# Nanobody substitutions against an ABM domain-containing protein

The target was a eukaryotic ABM domain-containing protein.

Target sequence: MVYTLTVHLYANEDPESIPRIKAKLIEASRVYKQDKETVDWIVMQDVHDPRAFTIVERFEQESSQKYHLENPYWKTFDPYVVPLLGKPMDLRRHEELDISKEVKVPA

Starting nanobody (VHH): QVQLVESGGGLVQAGGSLRLSCAASGFTIDSGLTAWYRQAPGKEREWVAAIFGDDGLTKYADSVKGRFTISRDNAKNTVYLQMNSLKPEDTAVYYCYVLRLDQYWGQGTQVTVSA

The predicted pose of the binder on its target:
């Protein structure tokens, strides 16, 4: 079952933070999406608020996260990004719902 | 499971100093990011300082740079925030924060700086 994280990032008020976060997220996506058992590592910027970014991290299963954790890239990512944020990351964990079969929606 | 316990807060006059401690369990402080955040009344929680990885790289918010020092004692699995030259605007609840796979927060310790 695909195991998915959503991470919401919000840039601080320094105008340089937006382009720095954007560039770092693009680099991170290219690195992390290559990790073993990673379905995708998607990075996005809000269409209305340029300070708002979202990461969607999709793994083949919950245990697949170990390969992401073993990637030393975090040592360059976290120290770069954390100082650029205006508030703590909002990180949520999900099991992707199976839509391959029809279901009846309860009344 | 990760547990974080802050201590060392209190009331101090402007220009004074305090040292905050964050004792960690269930997490080795040299294996991820450990940080301090603070929240003043009516404001959002803001980042103050962080210490990263086994090399102990440190980073600071501009508002505290040169006045605050983050450090750690690996033997005690504890992170410290030395706060010097304190100002009334430093008044806040200070939170210990850890990021490795999940986010973990301490309960917070109050720091009050009187004029």
């Amino acid at each position: 079952m695909v195991y998915t994280l959503t991470v919401h990032l919000y840039a601080n008020e320094d105008p340089e933070s937006i382009p720095r976060i954007k560039a770092k997220l693009i680099e991170a996506s290219r690195v992390y999406k290559q990790d073993k058992e990673t379905v995708d590592w998607i990075v996005m910027q809000d269409v209305h608020d340029p300070r708002a970014f979202t990461i969607v991290e999709r793994f083949e299963q919950e245990s697949s996260q170990k390969y992401h954790l073993e990637n030393p890239y975090w040592k360059t990512f976290d120290p770069y990004v954390v100082p650029l944020l205006g508030k703590p990351m909002d990180l949520r964990r999900h099991e992707e719902l199976d839509i391959s079969k029809e279901v009846k929606v309860p009344a | 499971q990760v547990q974080l316990v802050e201590s060392g807060g209190g009331l101090v006059q402007a220009g004074g100093s305090l040292r905050l401690s964050c004792a960690a369990s269930g997490f080795t402080i040299d294996s991820g990011l450990t940080a301090w955040y603070r929240q003043a009344p009516g404001k959002e929680r803001e980042w103050v300082a962080a210490i990263f990885g086994d090399d102990g790289l440190t980073k600071y918010a501009d508002s505290v740079k040169g006045r605050f020092t983050i450090s750690r004692d690996n033997a005690k699995n504890t992170v410290y925030l030395q706060m010097n030259s304190l100002k009334p605007e430093d008044t806040a609840v200070y939170y210990c924060y850890v990021l490795r796979l999940d986010q973990y927060w301490g309960q917070g310790t109050q720091v009050t700086v009187s004029a």

All structures and binding outcomes here were predicted, and none was measured. Residues are numbered sequentially along each chain.

The nanobody's CDR2 lay against a target helix, with Phe52 on target Asp78 and Pro79, Leu57 on target Pro79, and Lys59 on target Pro83. From the framework, Trp47 covered target Val82 and Pro83, while Tyr37 and Trp105 met target Pro88.

In CDR3, Leu99 and Gln103 rested on target Met89, and Gln103 hydrogen-bonded to its backbone. Arg100 leaned on target Trp74 and hydrogen-bonded to the backbone of target Leu69. Leu101 touched that same leucine and made a backbone hydrogen bond to target Arg93, which also formed a salt bridge with binder Asp102.

## Round 1

Changing glycine 53 to phenylalanine and arginine 100 to aspartate made binding far less likely, by the model. Both original residues had bordered target Trp74, and no reliable pose emerged for the variant. The new ring may have crowded the site, or the short aspartate may have failed to replace arginine's hydrogen bond to target Leu69.

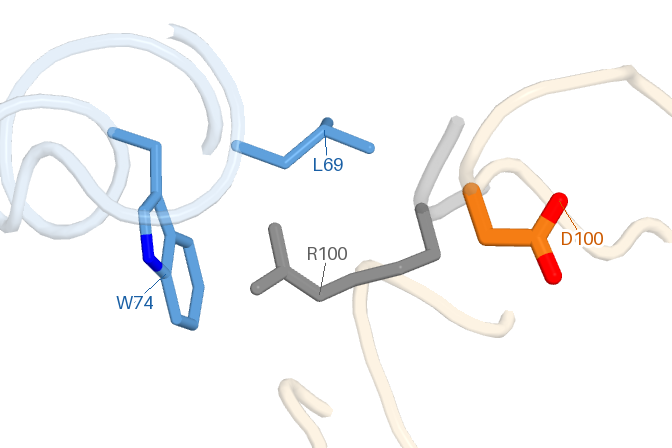
Arginine 100 to aspartate near target Leu69 and Trp74, with the old side chain gray, the new one orange and target residues blue. Dashes in these pictures mark polar contacts in a single prediction; only those that persist from model to model count as bonds in the text.

## Round 2

With glycine 32 to phenylalanine and aspartate 102 to phenylalanine, the model judged binding less likely. It could not place the nanobody with confidence. Phenylalanine cannot keep the salt bridge from Asp102 to target Arg93, though added bulk where Gly32 had grazed target Trp74 could also have mattered.

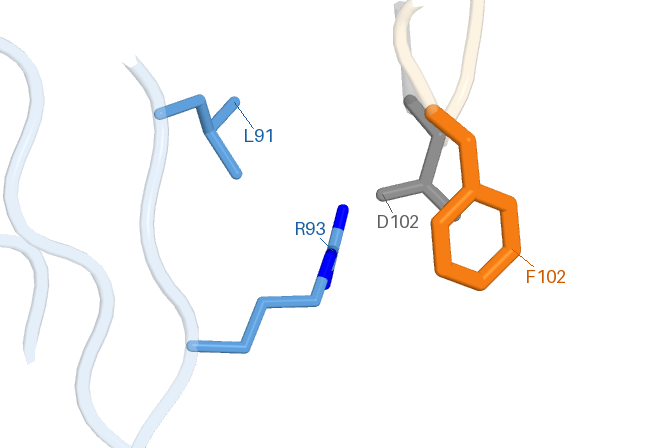
Aspartate 102 to phenylalanine, with target Leu91 and Arg93.

## Round 3

Aspartate 54 to asparagine left the design far less likely to bind, by the model. This CDR2 residue had only brushed target Lys75, and the variant had no dependable pose. Because asparagine keeps the size but removes the charge, attraction to the lysine may have mattered more than the light contact suggested.

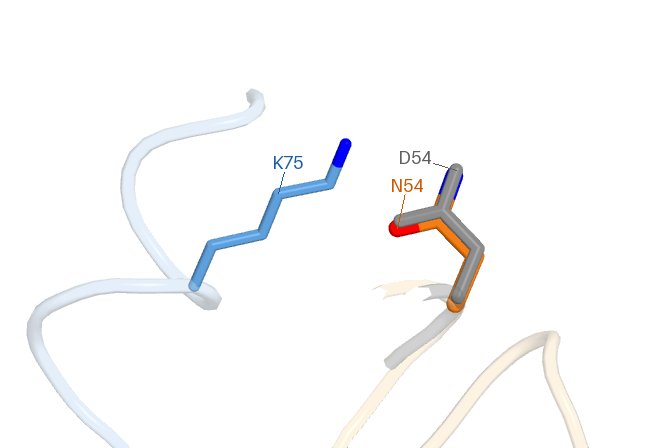
Aspartate 54 to asparagine, with target Lys75.

## Round 4

The model rated glutamine 103 to phenylalanine less likely to bind. The complex was uncertain, but a phenyl ring cannot supply glutamine's hydrogen bond to the backbone of target Met89, a plausible cost. The starting sequence remained the working design.

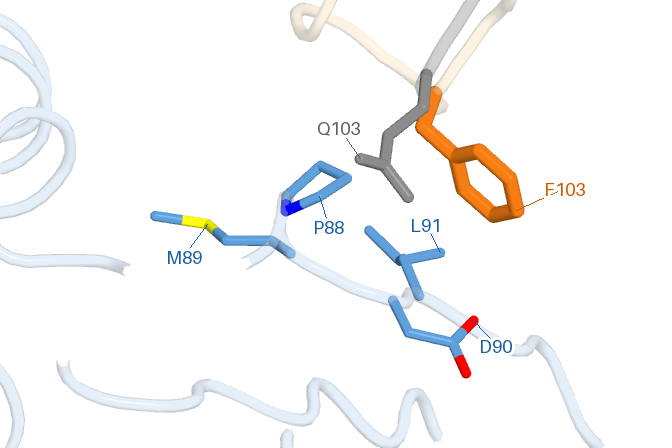
Glutamine 103 to phenylalanine, with target Pro88, Met89, Asp90 and Leu91.

## Round 5

Aspartate 55 to glutamate and leucine 101 to tyrosine made binding more likely, by the model. Tyr101 kept leucine's packing on target Leu69 and its backbone hydrogen bond to target Arg93. Position 55 in CDR2 had no consistent contact before or after, so these contacts did not explain the gain. Both substitutions entered the working design, in which Asp54 formed a salt bridge with target Lys75 and Arg100 only grazed target Leu69.

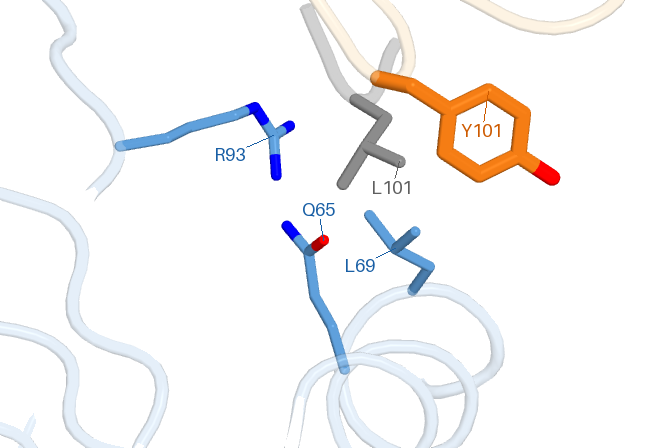
Leucine 101 to tyrosine, with target Gln65, Leu69 and Arg93.

## Round 6

Arginine 100 to lysine with tyrosine 101 to phenylalanine lowered the predicted likelihood of binding. Phe101 preserved tyrosine's contacts, but Lys100 had no stable partner, and binder Gln103 lost its hydrogen bond to target Met89. Either conservative change may have shifted CDR3.

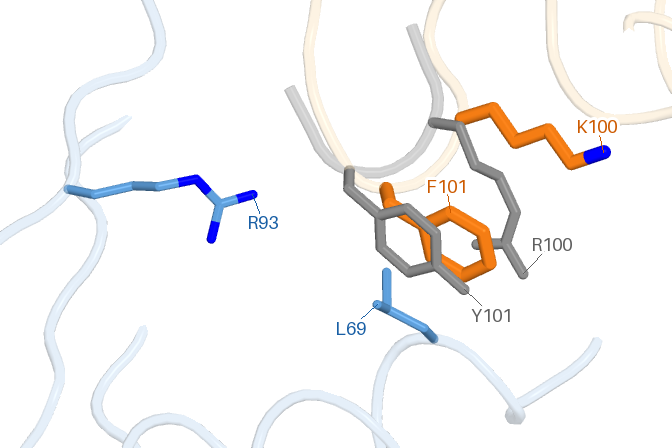
Tyrosine 101 to phenylalanine and arginine 100 to lysine, with target Leu69 and Arg93.

## Round 7

After arginine 100 to methionine and aspartate 102 to glutamate, the design was less likely to bind, by the model. Met100 skimmed target Leu69 as arginine had. Glu102 retained the salt bridge to target Arg93 but no longer packed against it. The longer acid may have fitted less closely, although the loss of arginine's charge could also have contributed.

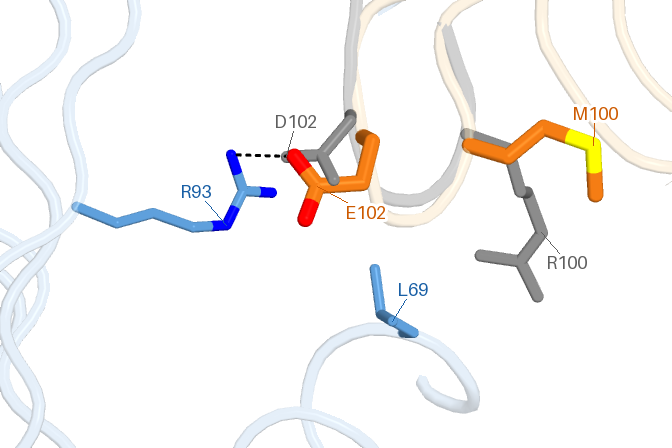
Aspartate 102 to glutamate and arginine 100 to methionine, with target Leu69 and Arg93.

## Round 8

The model found binding far less likely with arginine 100 to glutamate and glutamine 103 to threonine. Glu100 made no lasting contact. The shorter Thr103 lost the hydrogen bond to target Met89 and scarcely reached target Met89 and Leu91, where glutamine had packed.

Binder Tyr97 gained contact with target Pro88, but Asp54 lost its salt bridge to target Lys75, and binder Glu44 approached the like-charged target Glu13. The disturbance seemed to extend beyond CDR3.

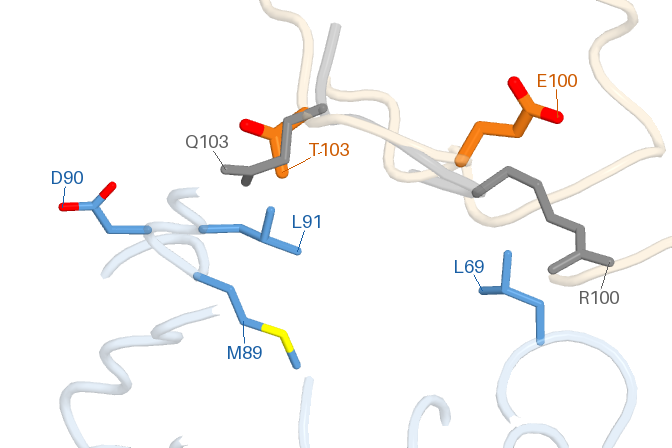
Glutamine 103 to threonine and arginine 100 to glutamate, with target Leu69, Met89, Asp90 and Leu91.

## Round 9

Phenylalanine 52 to leucine and glutamine 103 to leucine gave a design far less likely to bind, by the model. No trustworthy pose was available. The pair removed both the ring lying across target Asp78, Pro79 and Val82 and the amide bonded to target Met89, and either loss could have been responsible.

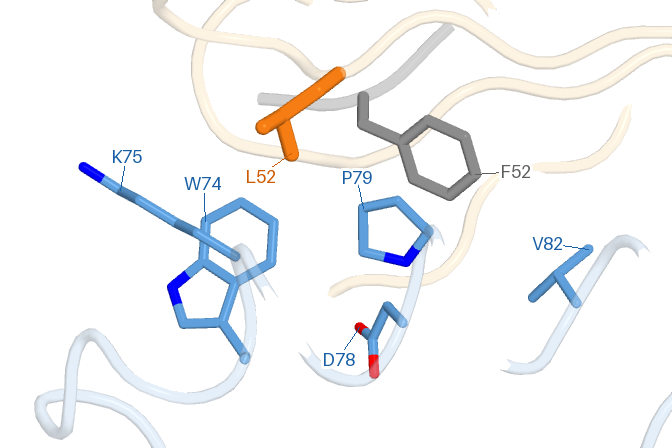
Phenylalanine 52 to leucine, with target Trp74, Lys75, Asp78, Pro79 and Val82.

## Round 10

With phenylalanine 52 to tyrosine and aspartate 54 to glutamate, binding was about as likely as before, by the model. Tyr52 stayed on target Pro79 but exchanged target Asp78 and Val82 for Trp74, while Glu54 lost the salt bridge to target Lys75.

Binder Leu33 settled on target Asp78 and Pro79, and Tyr37 traded packing on target Pro88 for a hydrogen bond to the backbone of target Val82. Binder Trp47 and Leu57 left target Val82 and Pro79, respectively. Gains and losses apparently balanced, and neither substitution was kept.

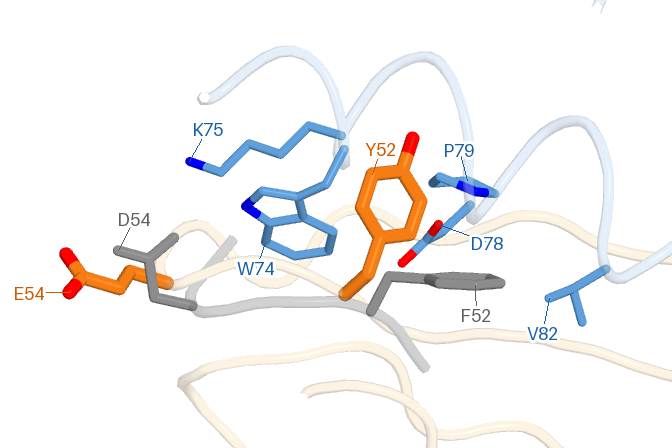
Phenylalanine 52 to tyrosine and aspartate 54 to glutamate, with target Trp74, Lys75, Asp78, Pro79 and Val82.

## Round 11

Leucine 33 to methionine made the nanobody more likely to bind, by the model. In CDR1, leucine had barely reached target Asp78 and Val82, whereas methionine packed against that valine. Its longer, flexible, nonpolar chain probably fitted the hydrophobic surface better. Binder Arg100 also regained its hydrogen bond to target Leu69. Met33 joined the working design.

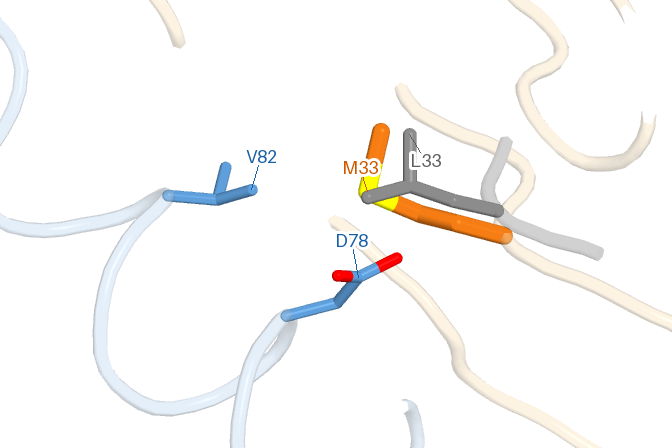
Leucine 33 to methionine, with target Asp78 and Val82.

## Round 12

For leucine 99 to proline, the model called binding far less likely. Packing on target Met89 disappeared, and a new contact between binder Arg100 and target Trp74 did not compensate. Proline also restricts the backbone and lacks an amide hydrogen, so it may have distorted CDR3.

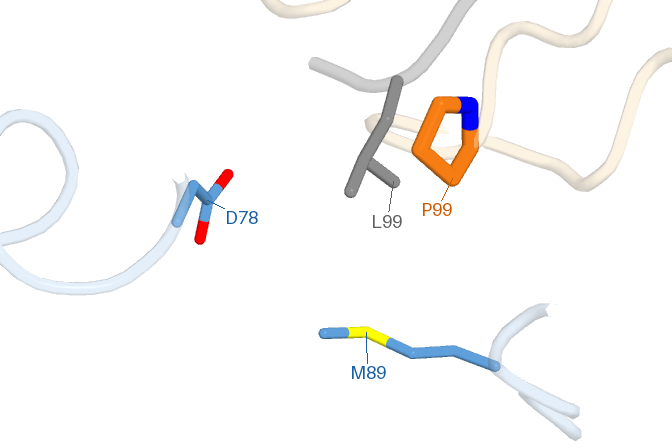
Leucine 99 to proline, with target Asp78 and Met89.

## Round 13

Glycine 32 to arginine and glycine 53 to alanine sharply reduced the predicted likelihood of binding. Both new side chains packed on target Trp74, which the glycines had only brushed, and Arg32 formed a salt bridge with target Asp78. However, binder Arg100 lost its hydrogen bond to target Leu69. One or both glycines may have provided room or backbone freedom worth more than the added contacts.

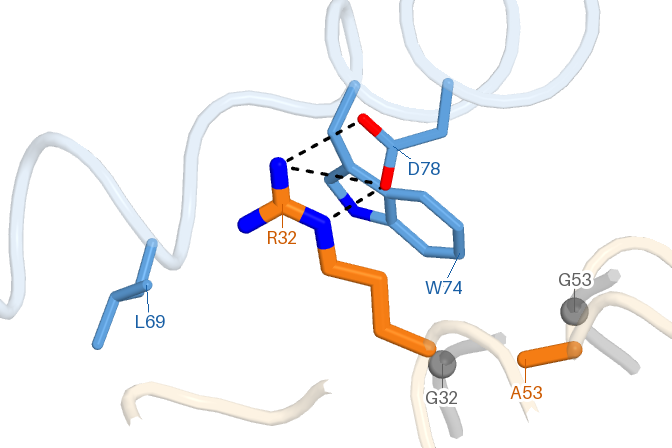
Glycine 32 to arginine and glycine 53 to alanine, with target Leu69, Trp74 and Asp78.

## Round 14

Tyrosine 101 to histidine left binding roughly as likely, by the model. Histidine retained the packing on target Leu69 and the backbone hydrogen bond to target Arg93, suggesting that tyrosine's hydroxyl was not essential. The working design kept Tyr101.

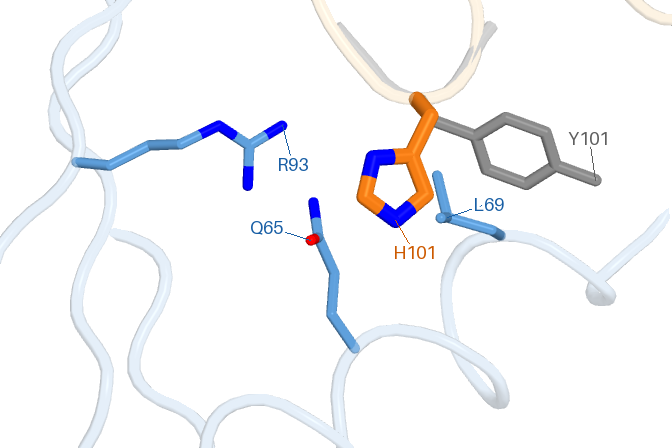
Tyrosine 101 to histidine, with target Gln65, Leu69 and Arg93.

## Round 15

Aspartate 54 to asparagine, this time in the updated working design, made binding less likely, by the model. Asn54 lost contact with target Lys75, and binder Lys59 left target Pro83. Neighbouring binder Glu55 took over the salt bridge, which may explain why the penalty was milder than in round 3.

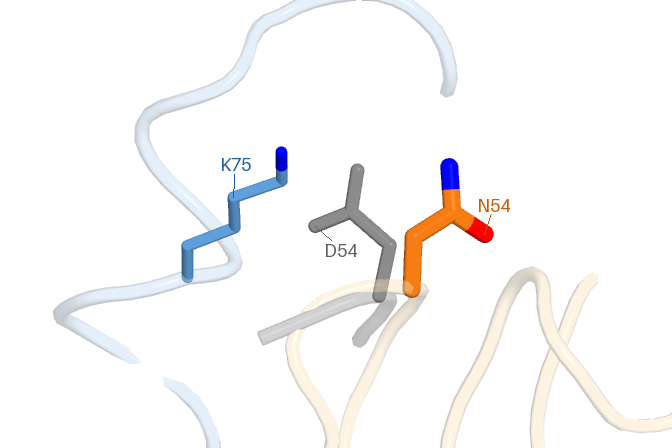
Aspartate 54 to asparagine, with target Lys75.

## Round 16

By the model, methionine 33 to arginine with phenylalanine 52 to tryptophan was far less likely to bind. Arg33 stayed on target Val82 and added a salt bridge to target Asp78. Trp52 kept phenylalanine's contacts, spread onto target Trp74 and Val82, and hydrogen-bonded to target Asp78.

Meanwhile, binder Lys59 swapped packing on target Pro83 for a hydrogen bond to the backbone of target Pro79, and Arg100 lost its bond to target Leu69. The bulkier pair may have displaced the nanobody or buried charge unfavorably, but the contacts alone did not explain so large a drop.

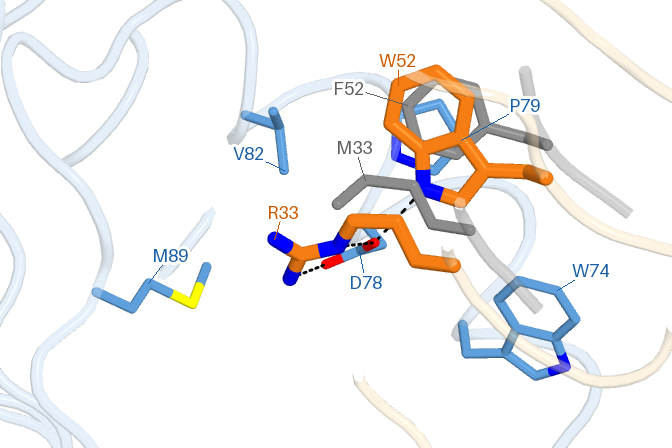
Phenylalanine 52 to tryptophan and methionine 33 to arginine, with target Trp74, Asp78, Pro79, Val82 and Met89.

## Round 17

With aspartate 30 to threonine and threonine 58 to isoleucine, the model judged binding more likely. Neither position, in CDR1 and CDR2 respectively, held a steady target contact before or after. Binder Glu55, however, now packed against target Lys75 and formed a salt bridge with it, suggesting an indirect effect on loop positioning. Both substitutions were carried forward, with their separate contributions unknown.

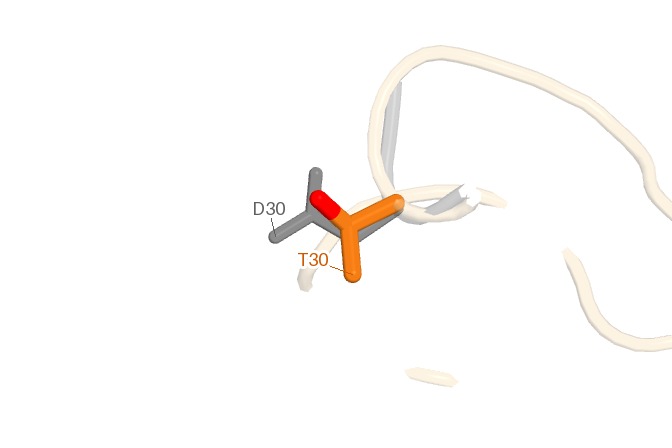
Aspartate 30 to threonine, with no target residue near enough to be drawn.

## Round 18

Glycine 32 to histidine and phenylalanine 52 to asparagine made binding far less likely, by the model. His32 packed on target Trp74, which glycine had merely grazed. Asn52 stayed on target Pro79 and hydrogen-bonded to the backbone of target Lys75, but gave up the ring's packing on target Trp74 and Asp78.

Binder Met33 gained contact with target Asp78 and Pro79, as did Gln103 with target Met89. These additions apparently could not offset the missing ring, the separation of Glu55 from target Lys75, and the broken hydrogen bond from Arg100 to target Leu69.

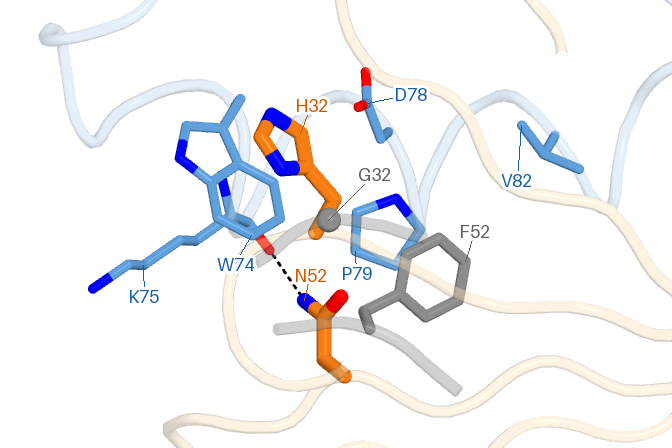
Phenylalanine 52 to asparagine and glycine 32 to histidine, with target Trp74, Lys75, Asp78, Pro79 and Val82.

## The final design

The best design came from round 17 and was far more likely to bind than the start, by the model. It carried aspartate 30 to threonine, leucine 33 to methionine, aspartate 55 to glutamate, threonine 58 to isoleucine and leucine 101 to tyrosine.

Final sequence: QVQLVESGGGLVQAGGSLRLSCAASGFTITSGMTAWYRQAPGKEREWVAAIFGDEGLIKYADSVKGRFTISRDNAKNTVYLQMNSLKPEDTAVYYCYVLRYDQYWGQGTQVTVSA

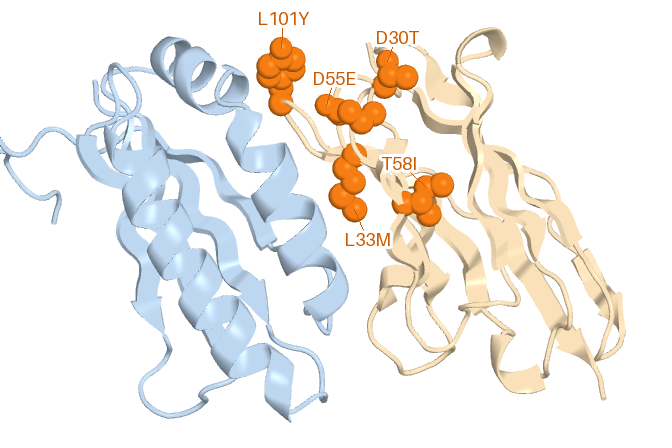
The final complex, with the target pale blue, the binder pale orange and side chains that differ from the start as orange spheres.

## What this target wants from a binder

The predictions favored nonpolar packing along the target helix, with Phe52 over target Trp74, Asp78 and Pro79, and a flexible Met33 on target Val82. Binder Trp47, Leu57 and Lys59 extended this patch, while framework Tyr37, Arg45 and Trp105 gathered around target Pro88.

They also favored acids facing the target's basic residues: Asp54 and Glu55 at target Lys75, and Asp102 at target Arg93. In CDR3, the preferred arrangement had Arg100 hydrogen-bonded to the backbone of target Leu69, with tyrosine or histidine at position 101 packing on that leucine.

The clearest changes to avoid were asparagine at binder position 54, proline at 99 and phenylalanine at 103. Designs that enlarged Gly32 or Gly53, replaced Arg100 or Asp102, or put leucine, tryptophan or asparagine at 52 also fared worse, though only paired substitutions tested these. Extra contacts around target Trp74 and Asp78 did not ensure better predicted binding, and designs that gained them while losing the Arg100 hydrogen bond were strongly disfavored.